# Design review: an antibody Fv against a Geothrix heavy-metal-associated domain

The target was a heavy-metal-associated domain-containing protein from Geothrix, possibly just one domain of it. The site was a helix near its C-terminus, the loop that follows, and a short loop near the N-terminus.

Target: MSSSITLSVPTMTCGHCVSTIRKALLGLGLAEARIDLKAKEVRIAAPASAVPGVLAALSAEGYPATTL

Starting Fv: VH: QVQLVQSGAEVKKPGSSVKVSCKASGGTSLIHADIWVRQAPGQGLEWMGRIIADLGRINYAQKFQGRVTITADKSTTTAYMELSSLRSEDTAVYYCARMYFYNGLYGLSDWGQGTLVTVSS VL: DIQMTQSPSTLSASVGDRVTITCRASQSVGSFLAWYQQKPGKAPKLLIYKASSLYSGVPSRFSGSGSGTEFTLTISSLQPDDFATYYCQQTAGRTSTFGQGTKLEIK

This is the structural model for those sequences.
Amino acid sequence: MSSSITLSVPTMTCGHCVSTIRKALLGLGLAEARIDLKAKEVRIAAPASAVPGVLAALSAEGYPATTL
Amino acid sequence: QVQLVQSGAEVKKPGSSVKVSCKASGGTSLIHADIWVRQAPGQGLEWMGRIIADLGRINYAQKFQGRVTITADKSTTTAYMELSSLRSEDTAVYYCARMYFYNGLYGLSDWGQGTLVTVSS
Amino acid sequence: DIQMTQSPSTLSASVGDRVTITCRASQSVGSFLAWYQQKPGKAPKLLIYKASSLYSGVPSRFSGSGSGTEFTLTISSLQPDDFATYYCQQTAGRTSTFGQGTKLEIK
Repeated sequence: MSSSITLSVPTMTCGHCVSTIRKALLGLGLAEARIDLKAKEVRIAAPASAVPGVLAALSAEGYPATTL
Repeated sequence: QVQLVQSGAEVKKPGSSVKVSCKASGGTSLIHADIWVRQAPGQGLEWMGRIIADLGRINYAQKFQGRVTITADKSTTTAYMELSSLRSEDTAVYYCARMYFYNGLYGLSDWGQGTLVTVSS
Repeated sequence: DIQMTQSPSTLSASVGDRVTITCRASQSVGSFLAWYQQKPGKAPKLLIYKASSLYSGVPSRFSGSGSGTEFTLTISSLQPDDFATYYCQQTAGRTSTFGQGTKLEIK
């Protein structure tokens, strides 16, 4: 099974938020991330060791996240 | 545990600049933010800005935009804060602090000892 | 920037009292709120992160609650070591903000 990590992003409330988050994830090479605005969740295919860098990138844009 | 050691106290004239250093020792390679916070005598804490050196990302509080420059040197594990066009109301203790990006731990868990900057004629 | 307002500004209490300090945000910060303790001449110490999570080494008499815009820090049975100034901080934005502080004094 490929690794799948779900992040809760409670400040993601609009389509502009989704666009900003997608750009940050693209900058980390996570082009295949799935962003669910209704659930306020982001799903990435990455090892657990990548999570701190993702959290930092999201936090830099004002979208702090927690791992589910 | 990381120890953050700041440069010594400084006395500055109005209109000049100050650059405070914050050297980390005993640290890890964990991604982190270096944050600068100041406290004027008898006053509260004031967040100035942060740098996430590994991402090249910097954010400044609106109040300090244009006067503060935060940088980091990864080879010496040292962060810097430079404040320009100093005024007497910039007299404060300047702290560096660190935030690490663990699940849910969005708080300043490591602090330097503080650097007193006094601005007087 | 998100504004953080603490109340009260000063609180007088006795050893053994239960005390509560409140922090209000100008907009929702979710659970991204931290609490700090500071004694004169010392750097602040982290007490609580994520609104209610106790930082390592912090006594269990400290607790935090709240989400969104309203948060509380509670000390269940005040000890002599607890007389200090307390700050909340929102950690949700691109920039961060502290409350103005609450000085907890011995009655």

Nothing here was measured: the structures were predicted, and every effect on binding reflects a computed assessment of the interface. Residues are numbered sequentially along each chain, without an antibody numbering scheme.

Initially, heavy-chain I31, L55 and F101 covered the target helix, and heavy-chain R50 hydrogen-bonded to target S59. Heavy-chain R57 and light-chain R94 formed salt bridges with target E61. Heavy-chain N103 and Y106 and light-chain F32 lay along the loops. Each step mutated the best design so far and was compared with it.

## 1. Heavy-chain 50 and 52, light-chain 50 and 94

Heavy-chain R50->Y and I52->V with light-chain K50->G and R94->G had a strongly negative predicted effect and were discarded. The variant could not be placed reliably. Heavy-chain I52 and light-chain K50 had only grazed the target, so losing the arginines that held target S59 and E61 was the likelier cause.

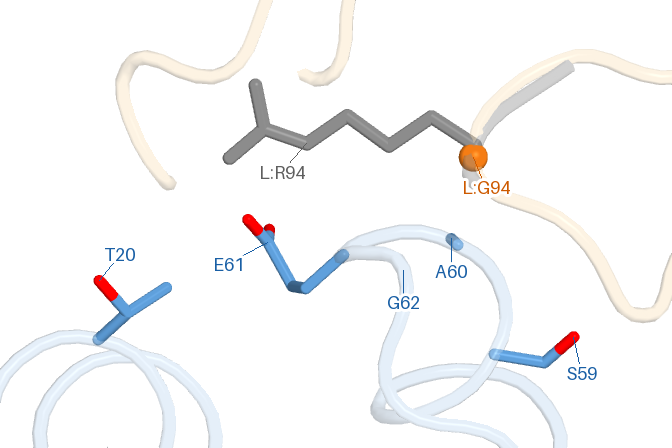
Light-chain R94->G near target S59, A60 and E61, with the old side chain gray, the new one orange and the target's residues blue. Throughout, dashed lines are the polar contacts of just the one model drawn; the description keeps to bonds found in a majority of the models.

## 2. Heavy-chain 31 and 106, light-chain 93 and 94

Heavy-chain I31->V and Y106->E with light-chain G93->F and R94->K underperformed in silico and were dropped. Heavy-chain V31 scarcely reached target P52 and A56, and E106 gave up tyrosine's packing and backbone hydrogen bond at target P64 and A65. Light-chain K94 kept its positive charge and still touched target E61, but lost the salt bridge and hydrogen bond. New contact between light-chain F93 and target T11 apparently could not compensate.

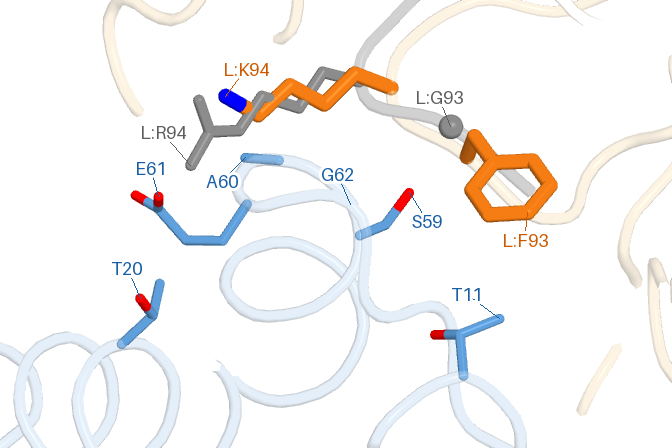
Light-chain R94->K and G93->F beside target T11, E61 and G62.

## 3. Heavy-chain 30 and 57, light-chain 92

Heavy-chain L30->E and R57->T with light-chain A92->V left predicted binding about level and were not kept. Heavy-chain T57 still met target A60 but lost the E61 salt bridge, while the larger light-chain V92 reached target P64. Heavy-chain E30 made no lasting contact, and N103 left target T67. Either gains offset losses, or this salt bridge mattered little.

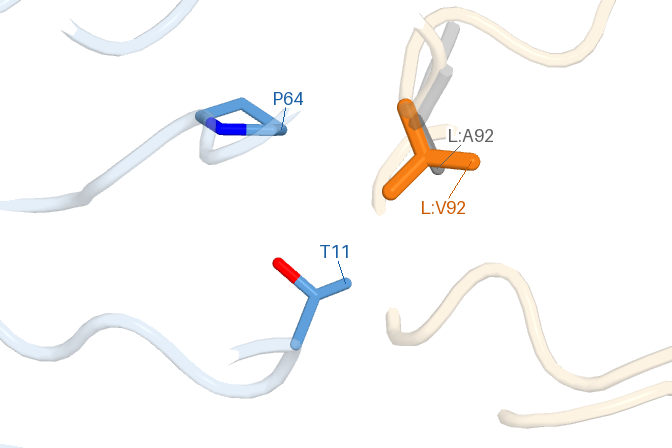
Light-chain A92->V with target T11 and P64.

## 4. Heavy-chain 52 and 57

Heavy-chain I52->L and R57->T were predicted to diminish binding and were rejected. Leucine, like isoleucine, only brushed target A56 and A60, and threonine again lost the salt bridge. Heavy-chain L55 lost target A57 and heavy-chain N103 lost target T67, although light-chain K50 gained target T66. Since R57->T had been tolerated in step 3, the leucine or the absence of light-chain V92 may explain the difference.

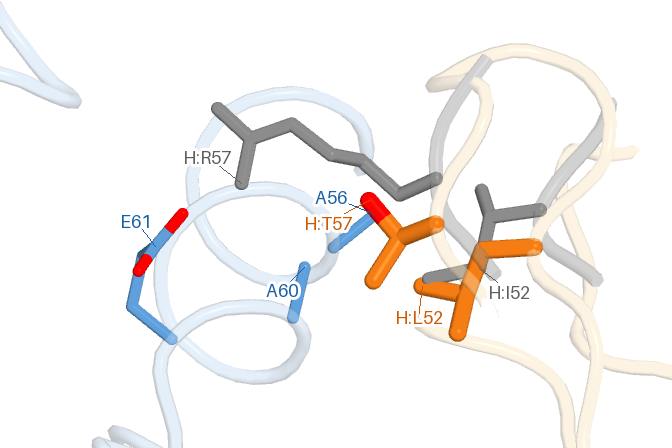
Heavy-chain R57->T and I52->L facing target A56, A60 and E61.

## 5. Heavy-chain 59, 101 and 106, light-chain 94

Heavy-chain N59->F, F101->D and Y106->S with light-chain R94->K were expected to hurt badly and were discarded. No dependable pose emerged. Heavy-chain N59 had been peripheral, but F101 had covered target P52, L55, A56 and S59, a largely nonpolar patch ill suited to aspartate. The ring against target P64 and A65 and the arginine at target E61 went too, so the causes could not be separated.

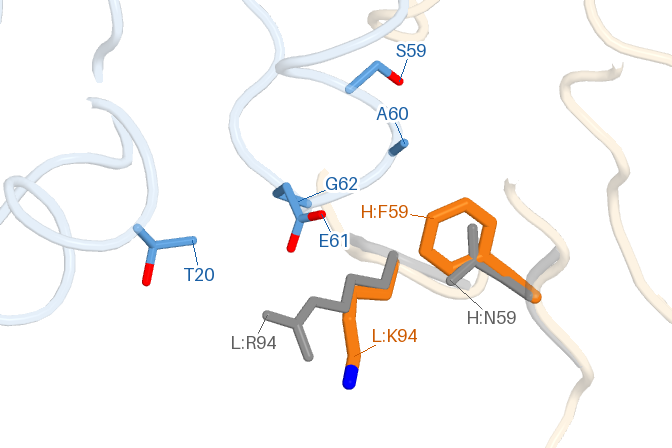
Light-chain R94->K and heavy-chain N59->F near target S59, A60 and E61, with the variant laid onto the earlier pose.

## 6. Heavy-chain 54, light-chain 92

Heavy-chain D54->E with light-chain A92->V made no appreciable difference in silico, and neither was retained. Neither acidic side chain engaged the target steadily. Valine again rested against target P64, while heavy-chain N103 lost its packing with target T67.

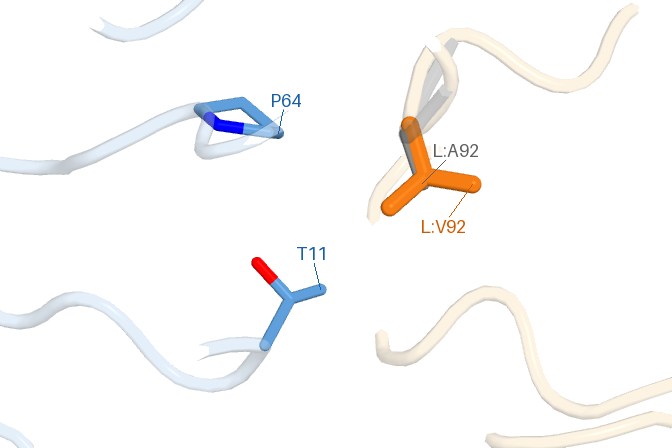
Light-chain A92->V beside target T11 and P64.

## 7. Heavy-chain 50, light-chain 32 and 94

Heavy-chain R50->Y with light-chain F32->Y and R94->Y underperformed severely in silico and was set aside. The Fv adopted a different pose. Heavy-chain Y50 met target P52 instead of S59, light-chain Y32 left target P10, P64 and T66 for P47, and light-chain Y94 left target E61 for A48 and V51. The arginines' polar bonds may have been fixing the original orientation.

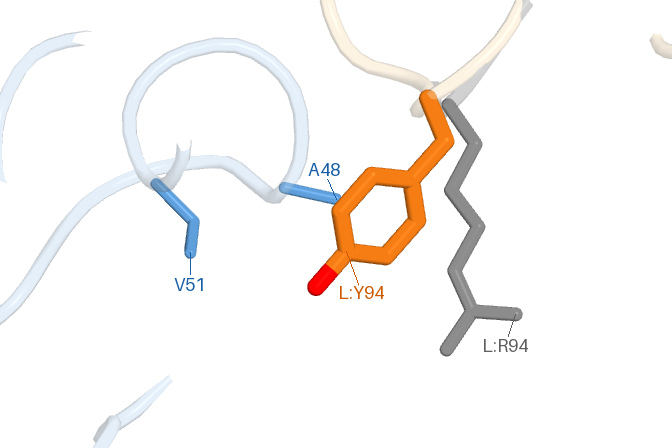
Light-chain R94->Y near target A48 and V51, with the old binder laid onto the new pose.

## 8. Heavy-chain 57, light-chain 30

Heavy-chain R57->M and light-chain G30->T were predicted to boost binding, and both were carried forward. Methionine traded the salt bridge for packing against target A60 and E61. Threonine reached target P10, where glycine had offered no side chain. Heavy-chain R50 lost its bond to the target S59 backbone, and heavy-chain N103 left target T67. The added packing plausibly outweighed these losses, though neither mutation was tested alone.

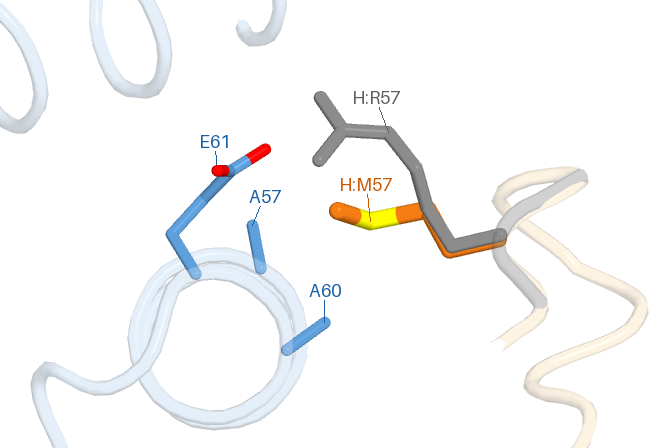
Heavy-chain R57->M against target A57, A60 and E61.

## 9. Heavy-chain 31 and 57

The predicted effect of heavy-chain I31->Q and M57->D was sharply negative, and the pair was dropped. The modelled complex became uncertain. Glutamine put a polar group where isoleucine had covered target P52, G53 and A56. Aspartate brought a negative charge near target E61, which probably repelled it.

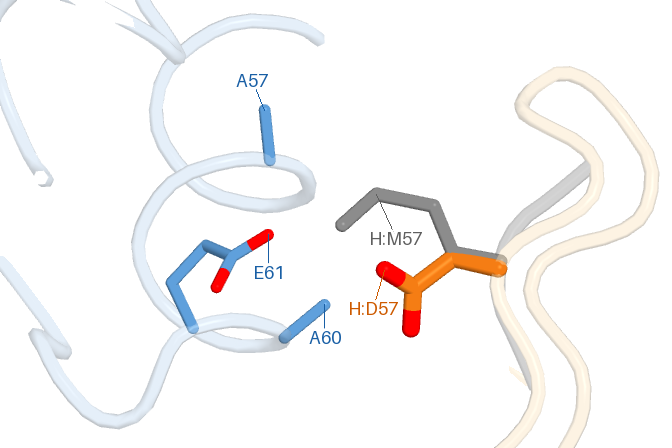
Heavy-chain M57->D near target A57, A60 and E61, with the variant laid onto the earlier pose.

## 10. Heavy-chain 101, light-chain 32

Heavy-chain F101->W with light-chain F32->V was predicted to diminish binding greatly and was not kept. Tryptophan touched the same helix residues as phenylalanine, whereas valine kept target P64 but lost P10 and T66. The contacts pointed to the missing light-chain ring, although crowding by tryptophan remained possible.

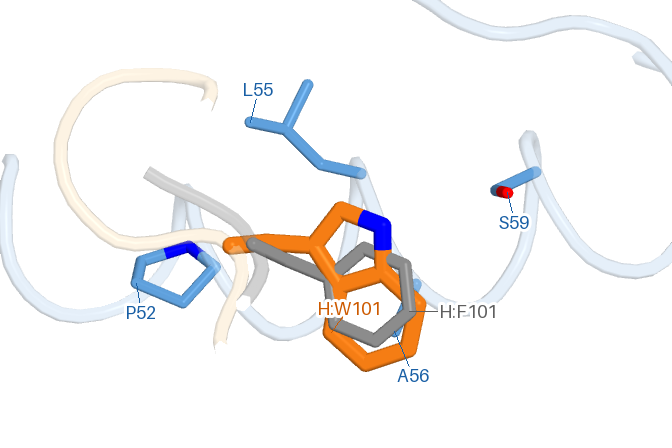
Heavy-chain F101->W over target P52, L55, A56 and S59.

## 11. Heavy-chain 50 and 106, light-chain 94

Heavy-chain R50->I and Y106->D with light-chain R94->T fell far short in silico and were discarded. No trustworthy placement was found. Heavy-chain R50 had by then only skimmed target S59 and A60. Losing the tyrosine against target P64 and A65 and the remaining salt bridge to E61 could each have contributed.

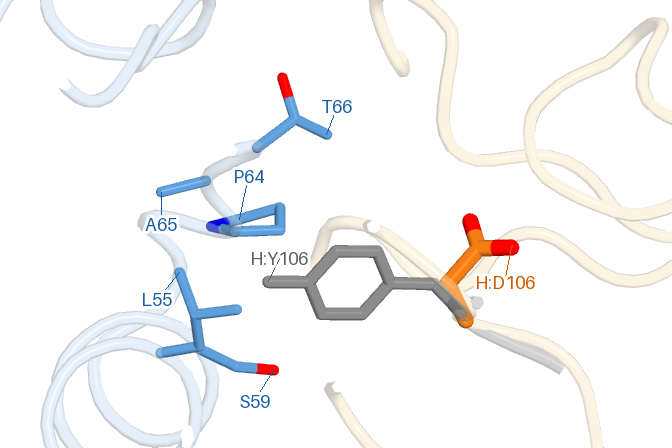
Heavy-chain Y106->D near target P64, A65 and T66, with the variant laid onto the earlier pose.

## 12. Heavy-chain 57 and 101

Heavy-chain M57->L and F101->Y had an essentially neutral predicted effect and were not adopted. Leucine kept target A60 but lost E61. Tyrosine kept target P52, L55 and A56 but lost S59. Both substitutions preserved the nonpolar core of the contact, which may be why they were tolerated.

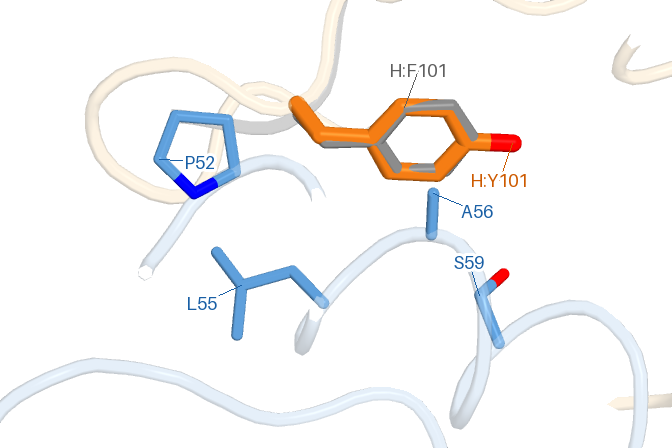
Heavy-chain F101->Y over target P52, L55, A56 and S59.

## 13. Heavy-chain 55, light-chain 91 and 94

Heavy-chain L55->F with light-chain T91->Q and R94->Y was expected to hurt severely and was rejected. The pose was unresolved. Larger side chains replaced a leucine that had fitted against target A56 and A57 and a threonine at the edge of P64. Crowding was possible, but the salt bridge to target E61 had also been removed.

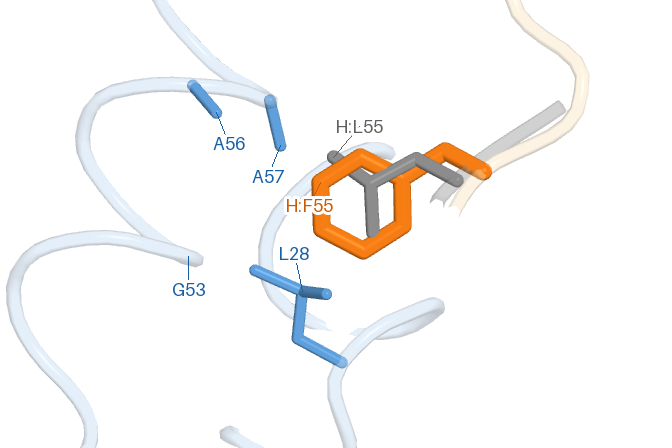
Heavy-chain L55->F near target G53, A56 and A57, with the variant laid onto the earlier pose.

## 14. Heavy-chain 50 and 104

Heavy-chain R50->Y and G104->N underperformed by a wide margin in silico and were dropped. The variant had no reliable placement. Both original residues had made only faint contact, arginine with target S59 and A60 and glycine with target T66, so the contacts did not explain the loss. Suspicion fell on R50->Y, shared with steps 1 and 7.

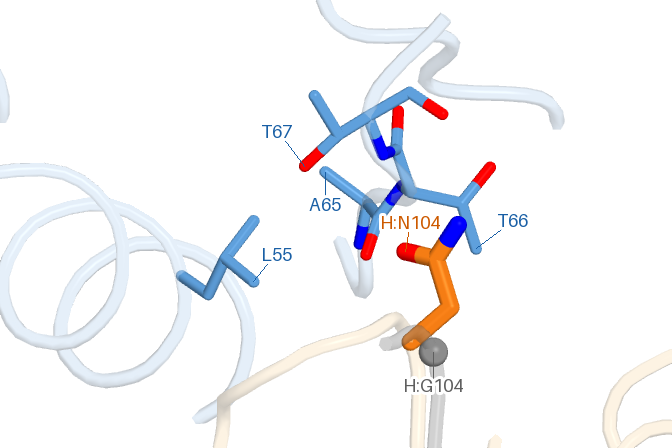
Heavy-chain G104->N near target A65, T66 and T67, with the variant laid onto the earlier pose.

## 15. Heavy-chain 53, 57 and 104, light-chain 92

Heavy-chain A53->S, M57->T and G104->N with light-chain A92->V outperformed the best design so far in silico and replaced it. Heavy-chain N104 lay against target T66 and hydrogen-bonded to T67, including its backbone, a natural use of an amide. Light-chain V92 met target P64, heavy-chain T57 kept target A60 but not E61, and heavy-chain S53 stayed clear. Heavy-chain R50 regained the target S59 backbone, while heavy-chain I52 lost target A56.

The asparagine was a plausible but unisolated contributor. Its acceptance here further implicated R50->Y in step 14.

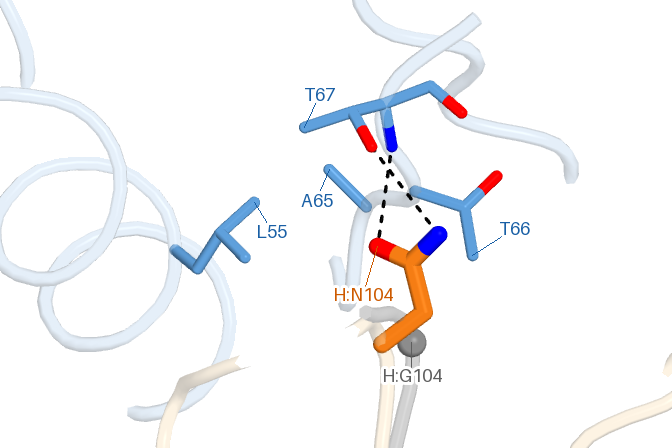
Heavy-chain G104->N with target A65, T66 and T67.

## 16. Heavy-chain 30 and 105, light-chain 91

Heavy-chain L30->E and L105->P with light-chain T91->S had a positive predicted effect and were all carried forward. Proline settled against target T66, which leucine had not engaged steadily. Heavy-chain E30 only grazed target P52, as light-chain S91 did target P64.

Nearby, heavy-chain Y102 gained target V51 and L55, and R50 added a hydrogen bond to target S59. Heavy-chain F101 lost target P52, and N104 lost target T66 and the T67 backbone. Proline's constrained backbone may have reshaped CDR-H3 to cover more of the helix.

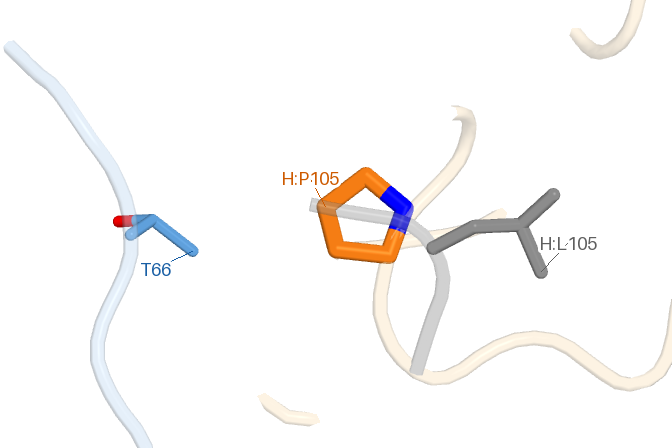
Heavy-chain L105->P beside target T66.

## 17. Heavy-chain 101 and 102, light-chain 92

Heavy-chain F101->Y and Y102->D with light-chain V92->A were predicted to diminish binding steeply and were discarded. Heavy-chain Y102 had spanned target V51, P52, L55 and T67, but aspartate kept only P52. Heavy-chain Y101 added target P52, and light-chain position 92 remained marginal. Heavy-chain P105 and Y106 and light-chain K50 lost target T66, though light-chain F32 gained it. With F101->Y tolerated earlier, the charge on a nonpolar patch was the likeliest cause.

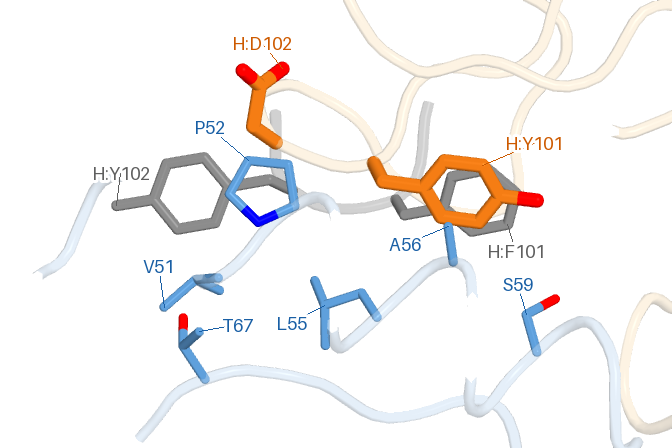
Heavy-chain F101->Y and Y102->D facing target V51, P52, L55 and A56.

## 18. Heavy-chain 102, light-chain 32 and 94

Heavy-chain Y102->F with light-chain F32->Y and R94->Y had a large negative predicted effect and was rejected. Heavy-chain F102 preserved tyrosine's contacts, and light-chain Y32 added hydrogen bonds to the backbone of target P64 and A65. Light-chain Y94, however, touched only target G62, giving up the salt bridge to E61 and the backbone bonds to A60 and E61. That loss best explained the result.

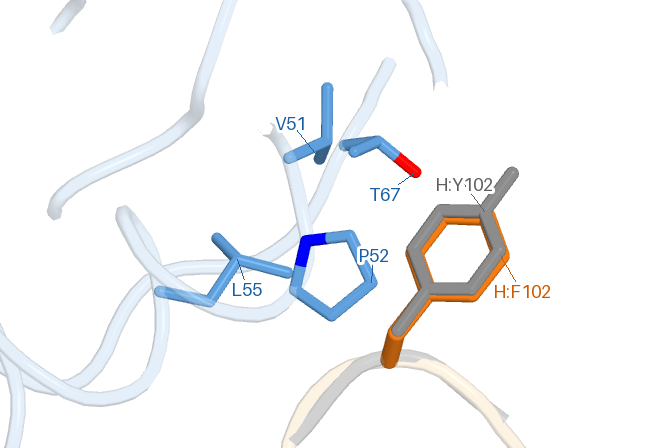
Heavy-chain Y102->F against target V51, P52, L55 and T67.

## The final design

The step 16 design was the overall best, with a confidently modelled interface and far better predicted binding than the start. It carried heavy-chain L30->E, A53->S, R57->T, G104->N and L105->P, and light-chain G30->T, T91->S and A92->V.

Final Fv: VH: QVQLVQSGAEVKKPGSSVKVSCKASGGTSEIHADIWVRQAPGQGLEWMGRIISDLGTINYAQKFQGRVTITADKSTTTAYMELSSLRSEDTAVYYCARMYFYNNPYGLSDWGQGTLVTVSS VL: DIQMTQSPSTLSASVGDRVTITCRASQSVTSFLAWYQQKPGKAPKLLIYKASSLYSGVPSRFSGSGSGTEFTLTISSLQPDDFATYYCQQSVGRTSTFGQGTKLEIK

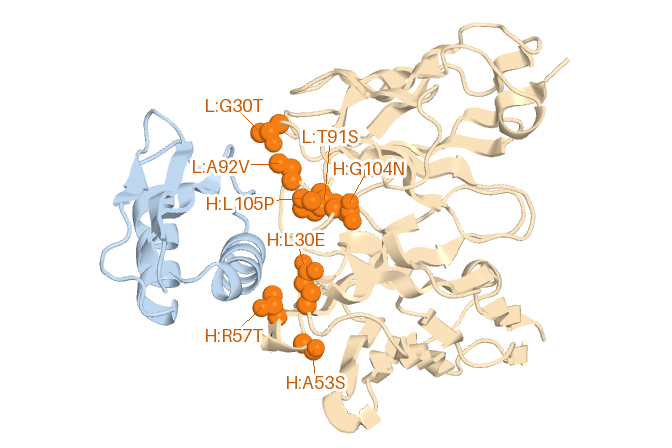
The final complex, with the target pale blue, the binder pale orange and side chains that differ from the start as orange spheres.

## What this target wants

The predictions favored arginine at light-chain 94, facing target E61, and at heavy-chain 50, facing target S59. Every variant replacing either underperformed, even with lysine at light-chain 94, although other mutations always came along.

Along the target helix, they favored aliphatic heavy-chain I31 and L55 and aromatic rings at heavy-chain 101 and 102. Heavy-chain 57 needed no salt bridge and accepted methionine, leucine or threonine against target A60. On the target loops, they favored heavy-chain Y106 along P64 to T66, heavy-chain P105 against T66, light-chain F32 across P10 and P64, and light-chain T30 at P10.

The predictions argued against acidic residues at heavy-chain 57, 101, 102 and 106, and against shrinking the interface rings to small side chains. Overall, they favored adding modest packing at the edges while preserving the aromatic core and both arginines.